The binder covered a sheet face of the target, a DUF4286 domain-containing protein from Parapedobacter, together with an edge strand and a neighbouring loop. The third strand of this 88-residue minibinder paired with that edge, while its third helix lay across the face. All structures, and the effects of all sequence changes, were computed rather than measured.

Target sequence: MYLYNATLIAESDIGETVRTYLTERLVYEAEGGGTDLFFLEMLDSPHDGVTYCIQLRAENRDAITLFQETHLAAIRTQLETAYAGKILFFDSIMKYLNS

Starting binder sequence: MPSEIDLEEFKRMLEEAIKKAIPDYEVVSLTRHDGDDDVSYILVARNKGSGRRSNILMTISDEDLARVKIDILVANYVPDIEELIDAH

Folding the sequences together gives this model.
């Protein structure tokens, strides 16, 4: 089982607009496609601005790649077009390994 | 300015954050494994009461690692580590 996390740190002045966009964009995808997609705000982030996380639990890496190439790519393009230089993005993949 | 995170500093910060967030667990080891264009970290955490070990692979691209400060990376990783431990 994999846990994919994409982190978006928005400058404070666009935080509410980014939240609204992500909420609308991701609520439809969660209702239409699966139950393992989560949208979160990180409340104790050490970084200035507002920190959002998009999480996907997946059984394999192909599901993560599909999400990245479809929904996440569209989100990143829209936000970069609208707010170039105001959003820091990074992601990671975690896997639980049994010893 | 080097783009790489110092492994010992990263381990110490994870230890402090895990002690606060997941106090039943302690860090046993953290190792780094370089891929072609990413870095993988393997965390071994142990339940202090039961002795059970949890091994967690954490992978991030070289590009992102160069841009992300260590304290931000730790803050993002610890909730995910907790979730994986709780699920297993």
């Amino acid at each position: 089982m994999y846990l994919y996390n994409a982190t978006l740190i928005a400058e404070s002045d666009i935080g509410e607009t980014v939240r609204t966009y992500l909420t609308e964009r991701l609520v439809y995808e969660a209702e239409g496609g699966g139950t393992d997609l989560f949208f979160l705000e990180m409340l104790d982030s050490p970084h200035d601005g507002v920190t959002y996380c998009i999480q996907l639990r997946a059984e394999n890496r192909d599901a993560i790649t599909l999400f990245q190439e479809t929904h996440l790519a569209a989100i990143r393009t829209q936000l970069e077009t609208a707010y170039a230089g105001k959003i820091l993005f990074f992601d990671s993949i975690m896997k639980y390994l049994n010893s | 300015m080097p783009s790489e995170i110092d492994l010992e500093e990263f381990k110490r910060m994870l230890e402090e954050a895990i002690k606060k967030a997941i106090p039943d667990y302690e860090v046993v080891s953290l190792t780094r494994h370089d891929g072609d264009d990413d870095v993988s970290y393997i965390l071994v955490a142990r339940n202090k009461g039961s002795g059970r070990r949890s091994n967690i692979l954490m992978t991030i691209s070289d590009e992102d690692l160069a841009r992300v400060k260590i304290d931000i990376l730790v803050a993002n990783y610890v909730p995910d580590i907790e979730e994986l431990i709780d699920a297993h």

Each candidate carried replacements in the binder and was compared with the baseline, the best design up to that point.

## Candidate 1

The predicted verdict on M58V, R67F and V68A was greatly reduced binding. Binder M58 and V68 had rested against target M94 and F90, and binder R67 had hydrogen-bonded to the target F89 backbone. Smaller side chains and a lost donor may have removed this support; no reliable complex emerged.

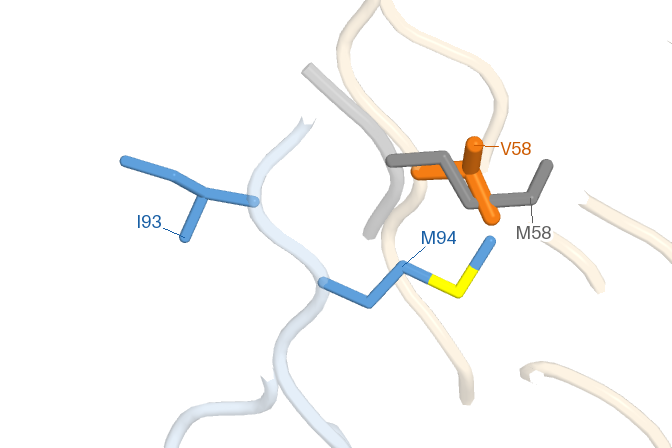
M58V beside target I93 and M94, with the old side chain gray, the new one orange and target residues blue. Here and below, any dashes link polar atoms that lie close in one sampled model; the description keeps to bonds found in a majority of the models.

## Candidate 2

The computed outcome of I56F, L57H and I60V was a large loss of binding. Binder I56 had contacted target M94, L57 had paired with target K95, and I60 had only grazed target D91. The binder's placement became uncertain, perhaps because two rings fitted the paired strand poorly.

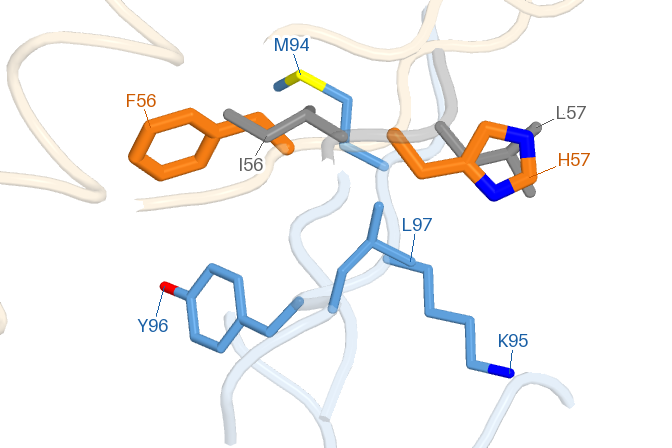
L57H and I56F near target M94, K95, Y96 and L97.

## Candidate 3

In the N55L, Y77L and H88N variant, predicted binding was much weaker than in the baseline. The binder moved, losing backbone pairing between its position 55 and target L97. Binder L77 no longer held target S92 and M94, and binder N88 lacked the histidine's contact with target Y96.

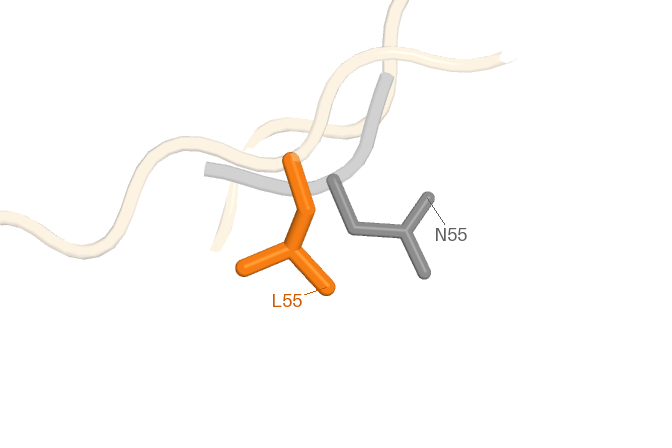
Close-up of N55L, with no target residue near enough to be drawn.

## Candidate 4

R53L had the modelled consequence of severely weakened binding, with no dependable arrangement of the chains. Binder R53 had merely brushed target Y96, so its contacts did not explain the result.

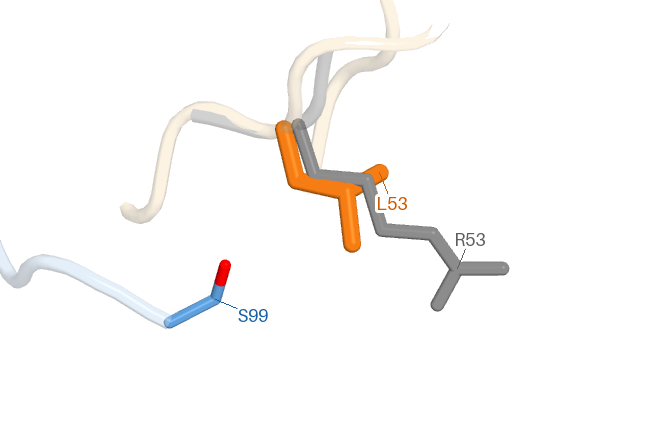
R53L beside target S99.

## Candidate 5

L84Q was predicted to compromise affinity severely. Binder L84 had sat among target M1, L3, M94 and Y96. A polar amide probably suited this hydrophobic cluster poorly, and the complex was left ill-defined.

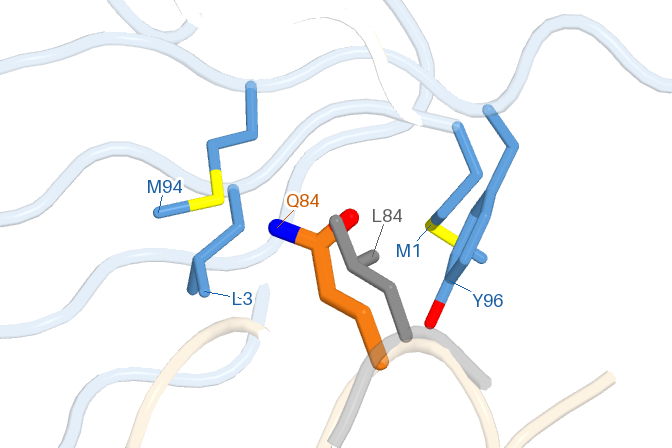
L84Q among target M1, L3, M94 and Y96.

## Candidate 6

D64Y with V68S appeared to leave predicted affinity far lower. Binder D64 and V68 had both touched target F90, and D64 had hydrogen-bonded to the target D91 backbone. Removing the like-charge pairing of the two aspartates evidently did not compensate, as no credible complex formed.

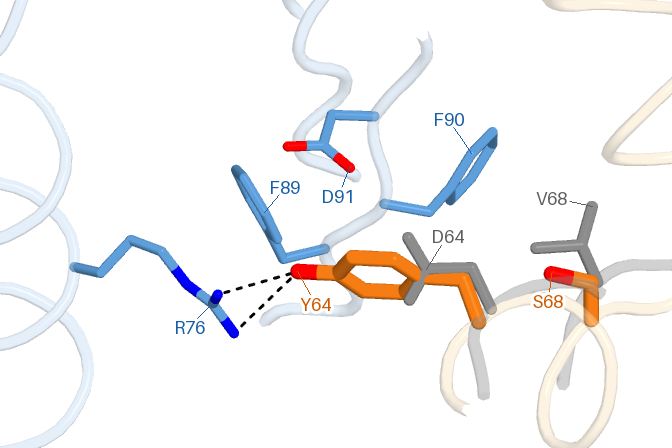
D64Y and V68S near target F89, F90 and D91.

## Candidate 7

For N76K, the computed verdict was sharply reduced binding. Binder N76 had hydrogen-bonded to target T7 while nestling against target M42 and F90. Lysine, which yielded no settled placement, was probably too long and too charged for this site.

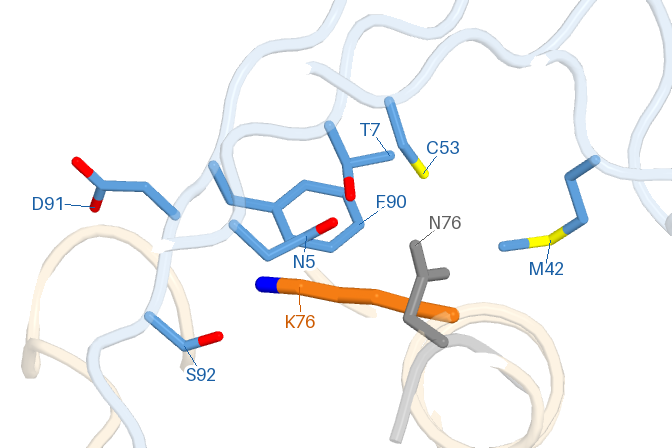
N76K near target T7, M42 and F90.

## Candidate 8

The predicted outcome of L57K, D71E and Y77F was a loss of binding. Binder E71 still met target P46, but binder F77 lacked the tyrosine's contacts with target S92 and M94. The strand slid, pairing binder position 57 with target I93 instead of K95.

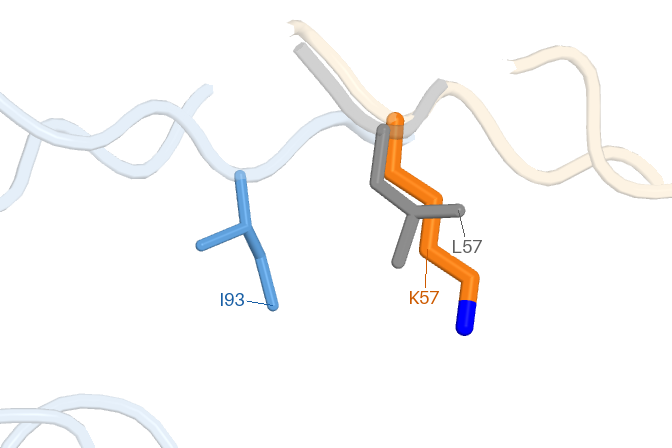
L57K beside target I93.

## Candidate 9

With Y77F and E83Q, modelled binding was far weaker than in the baseline. Binder position 83 exchanged a salt bridge to target R57 for a hydrogen bond to target Q55. Binder F77 again disengaged and the strand slid, suggesting that the tyrosine hydroxyl helped hold the starting arrangement.

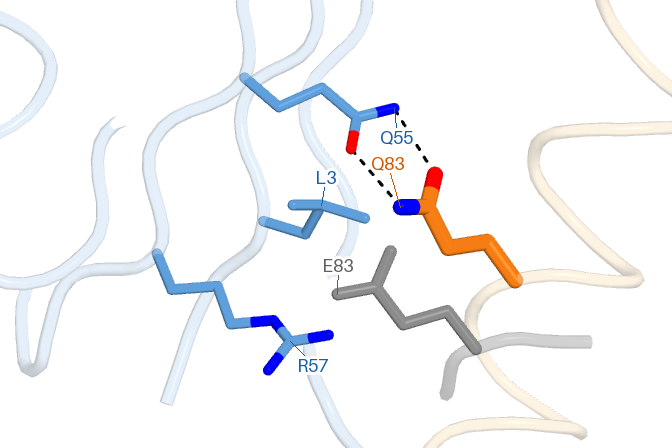
E83Q near target L3, Q55 and R57.

## Candidate 10

The expected consequence of S54I, N76G and H88N was greatly weakened binding, without a well-defined complex. The side chains that had hydrogen-bonded to target Y96 (binder S54) and target T7 (binder N76) were gone, as was the binder H88 ring beside target Y96. Any of these losses could have contributed.

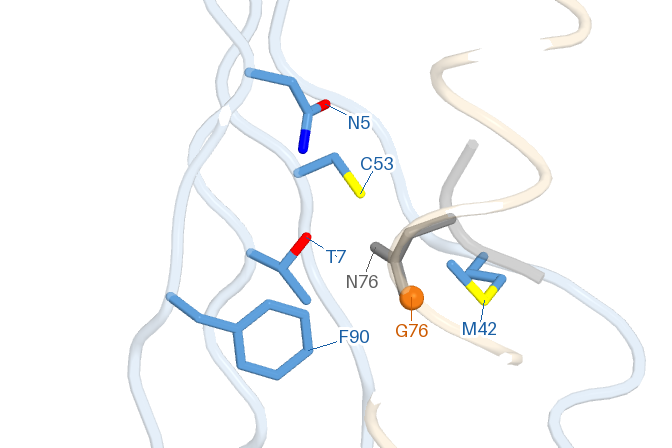
N76G near target T7, M42 and F90.

## Candidate 11

V68D heavily compromised predicted affinity. Binder V68 had leaned on target F90, and a charged carboxylate was probably a poor partner for that ring. The binder found no reliable position, as with alanine and serine here in earlier combinations.

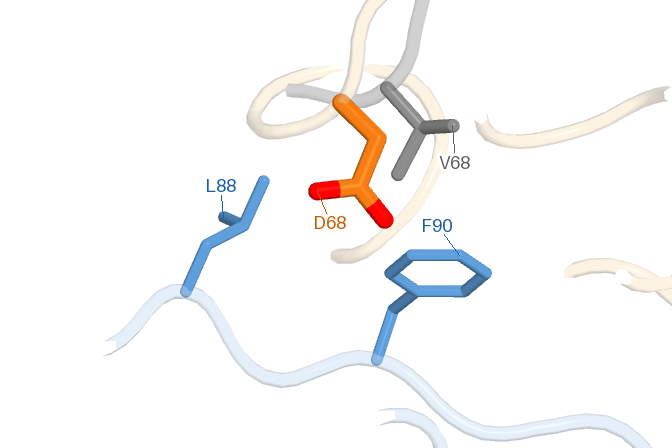
V68D beside target L88 and F90.

## Candidate 12

Y77V with D80T seemed to leave computed affinity lower. Binder V77 made no consistent contact, while binder T80 kept target M94 but lacked the aspartate's contact with target L3 and hydrogen bond to target Q55. The strand slid, as with every replacement of binder Y77, although none was tested alone.

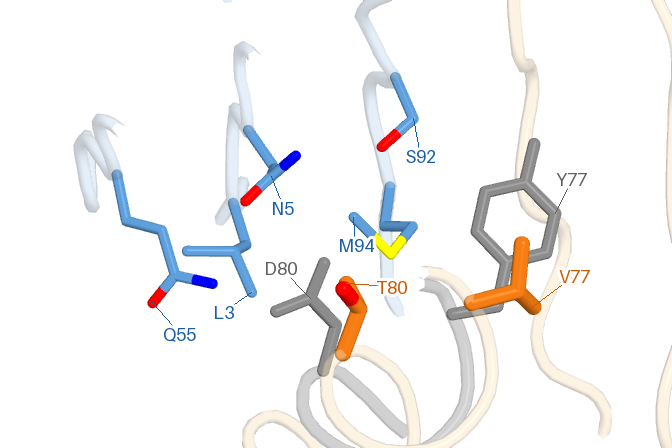
D80T and Y77V near target L3, Q55, S92 and M94.

## Candidate 13

The modelled verdict on N76R was greatly reduced binding, and the complex was unresolved. Like lysine, arginine put a long cation where the compact, neutral binder N76 had bonded to target T7, reinforcing the impression of a confined site.

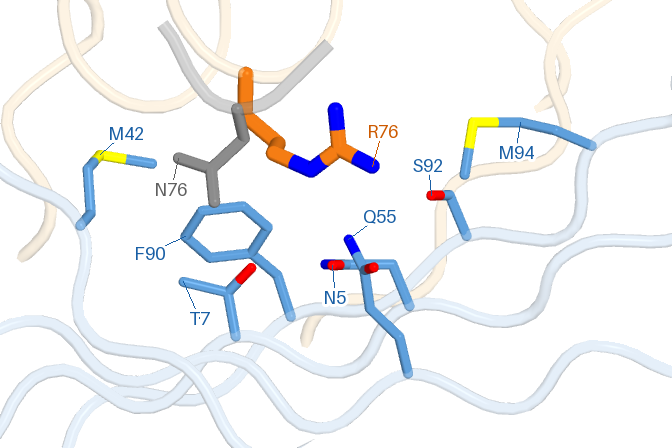
N76R near target T7, M42, F90 and S92.

## Candidate 14

The predicted outcome of M58R was a large loss of binding. Binder M58 had lain against target M94, and arginine probably disturbed this nonpolar contact with its charge. No trustworthy complex remained.

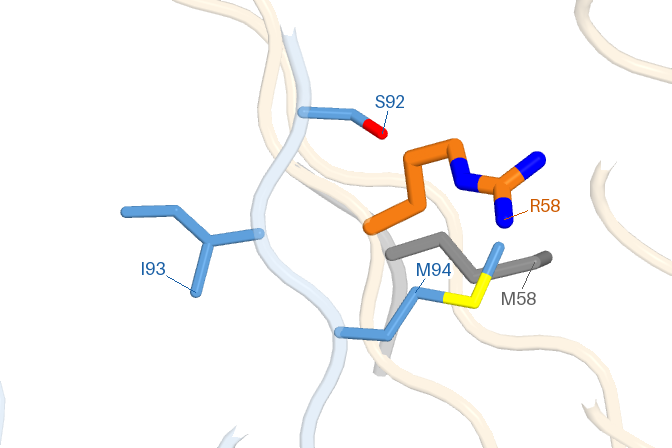
M58R beside target S92, I93 and M94.

## Candidate 15

In the R53L, N55L and L57E variant, predicted binding was stronger than in the baseline. Binder L53 and L55 gained backbone hydrogen bonds to target N98, and L55 lay against target L97 and N98. Binder E57 stayed paired with target K95, whose charge it may have complemented. Elsewhere, binder I56 reached target Y96 and binder L73 reached target F90.

All three replacements entered the baseline. R53L alone, and N55L in another combination, had fared badly, so the benefit apparently depended on context.

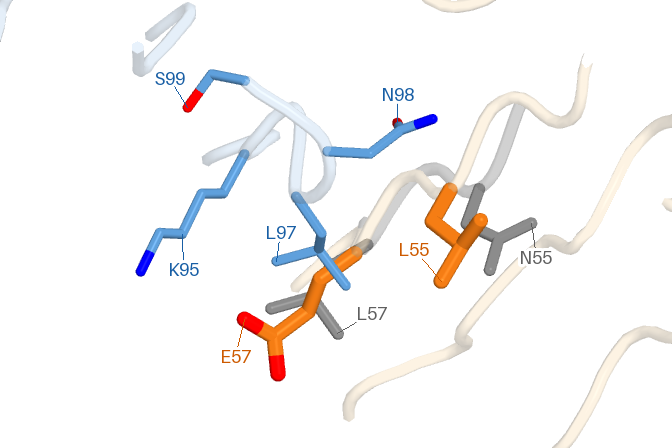
N55L and L57E near target K95, L97 and N98.

## Candidate 16

The computed consequence of I72T and E83Q was strengthened binding. Binder T72 preserved the isoleucine's contacts with target H47 and F90, while binder Q83 met target R57 through a hydrogen bond instead of a salt bridge. These modest changes did not explain the gain, but suggested that the charge was dispensable. Both were carried forward.

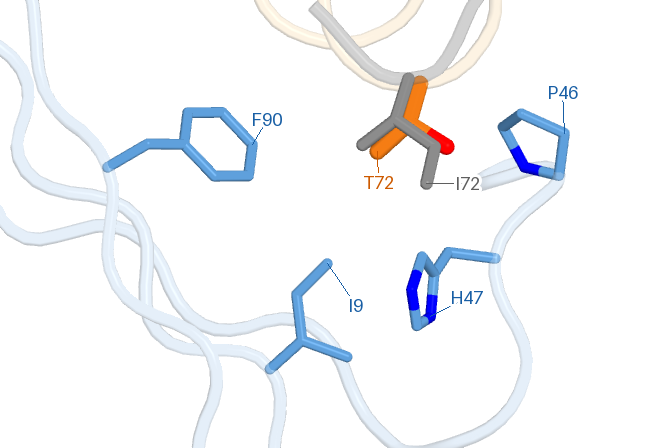
I72T near target I9, P46, H47 and F90.

## Candidate 17

I56W, L73E and N76T together were predicted to compromise affinity severely, and gave no convincing complex. They added bulk where binder I56 had met target Y96, introduced charge where binder L73 had met target F90, and removed the amide bonded to target T7. Their separate effects were unknown.

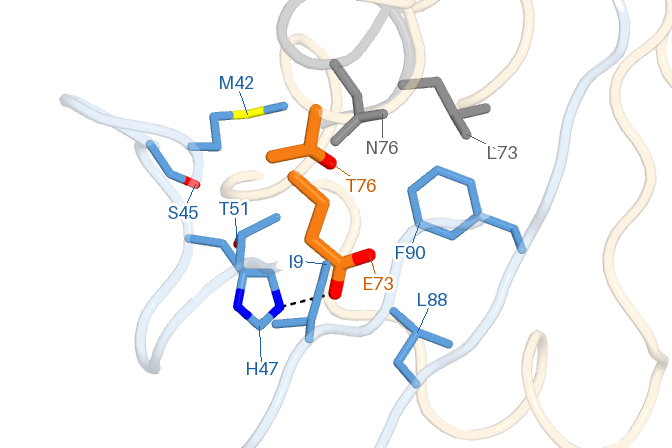
N76T and L73E near target I9, M42, H47 and F90.

## Candidate 18

P79F appeared to leave predicted affinity higher. Binder P79 had made no lasting contact, whereas phenylalanine settled against target M42 and C53, probably covering unused hydrophobic surface. The strand also slid, so that binder L53 replaced L55 as the backbone partner of target L97, and binder R52 reached target Y96. Sliding was thus not harmful in itself. This candidate became the baseline.

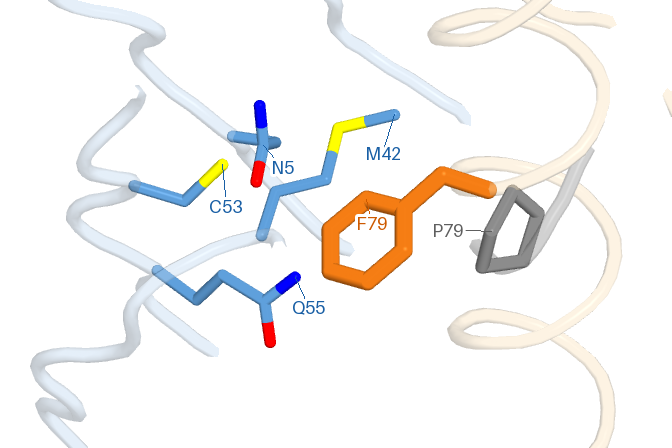
P79F near target N5, M42, C53 and Q55.

## Candidate 19

The predicted verdict on K69P and L84F was reduced binding. Binder P69 touched target H47 but lacked the lysine's hydrogen bond to the target P46 backbone. Binder F84 additionally reached target M1, Y2 and L3, yet the strand returned to its earlier pairing. The broader contact brought no net benefit, and neither replacement was kept.

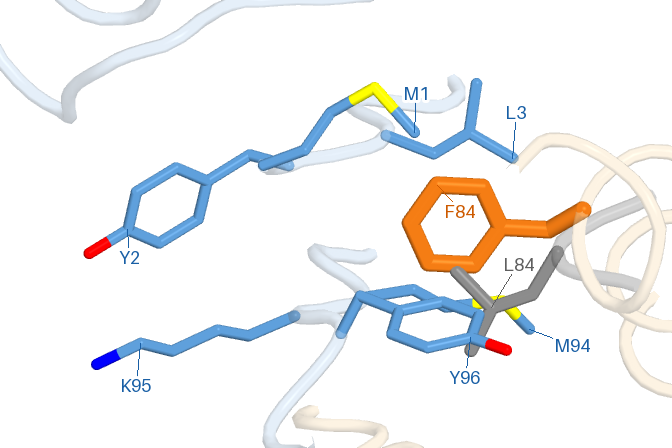
L84F among target M1, Y2, L3, M94, K95 and Y96.

## Resulting design

Candidate 18 was the best overall, carrying R53L, N55L, L57E, I72T, P79F and E83Q. Its interface was modelled with confidence, and its predicted binding far exceeded that of the starting design.

Final binder sequence: MPSEIDLEEFKRMLEEAIKKAIPDYEVVSLTRHDGDDDVSYILVARNKGSGRLSLIEMTISDEDLARVKIDTLVANYVFDIEQLIDAH

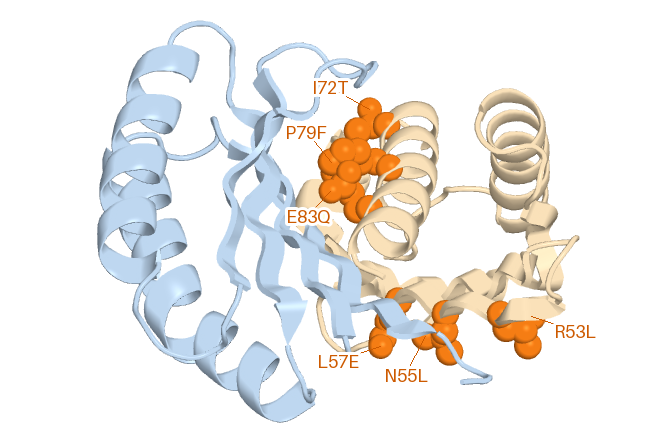
The final complex, with the target pale blue, the binder pale orange and side chains differing from the start as orange spheres.

The predictions favored a binder strand paired along the target's edge, with binder L53, L55, E57 and T59 bonded to the backbones of target L97, K95, I93 and D91, respectively. Binder E57 also formed a salt bridge with target R61.

On the sheet face, they favored nonpolar side chains: binder M58, I60 and L73 on target F90, V68 on target L88, and I56 and L84 on target M94. An aromatic ring at binder position 79, covering target M42 and C53, was the only gain traced to a single replacement. Compact, neutral polar groups suited the remaining sites, with binder N76 bonded to target T7, T72 to target H47 and Q83 to target Q55.

The predictions argued against charge at binder positions 58 and 68, a polar amide at 84, and long cations at 76, where no alternative matched asparagine. More tentatively, they favored retaining binder Y77, although it made no clear target contact in the final complex.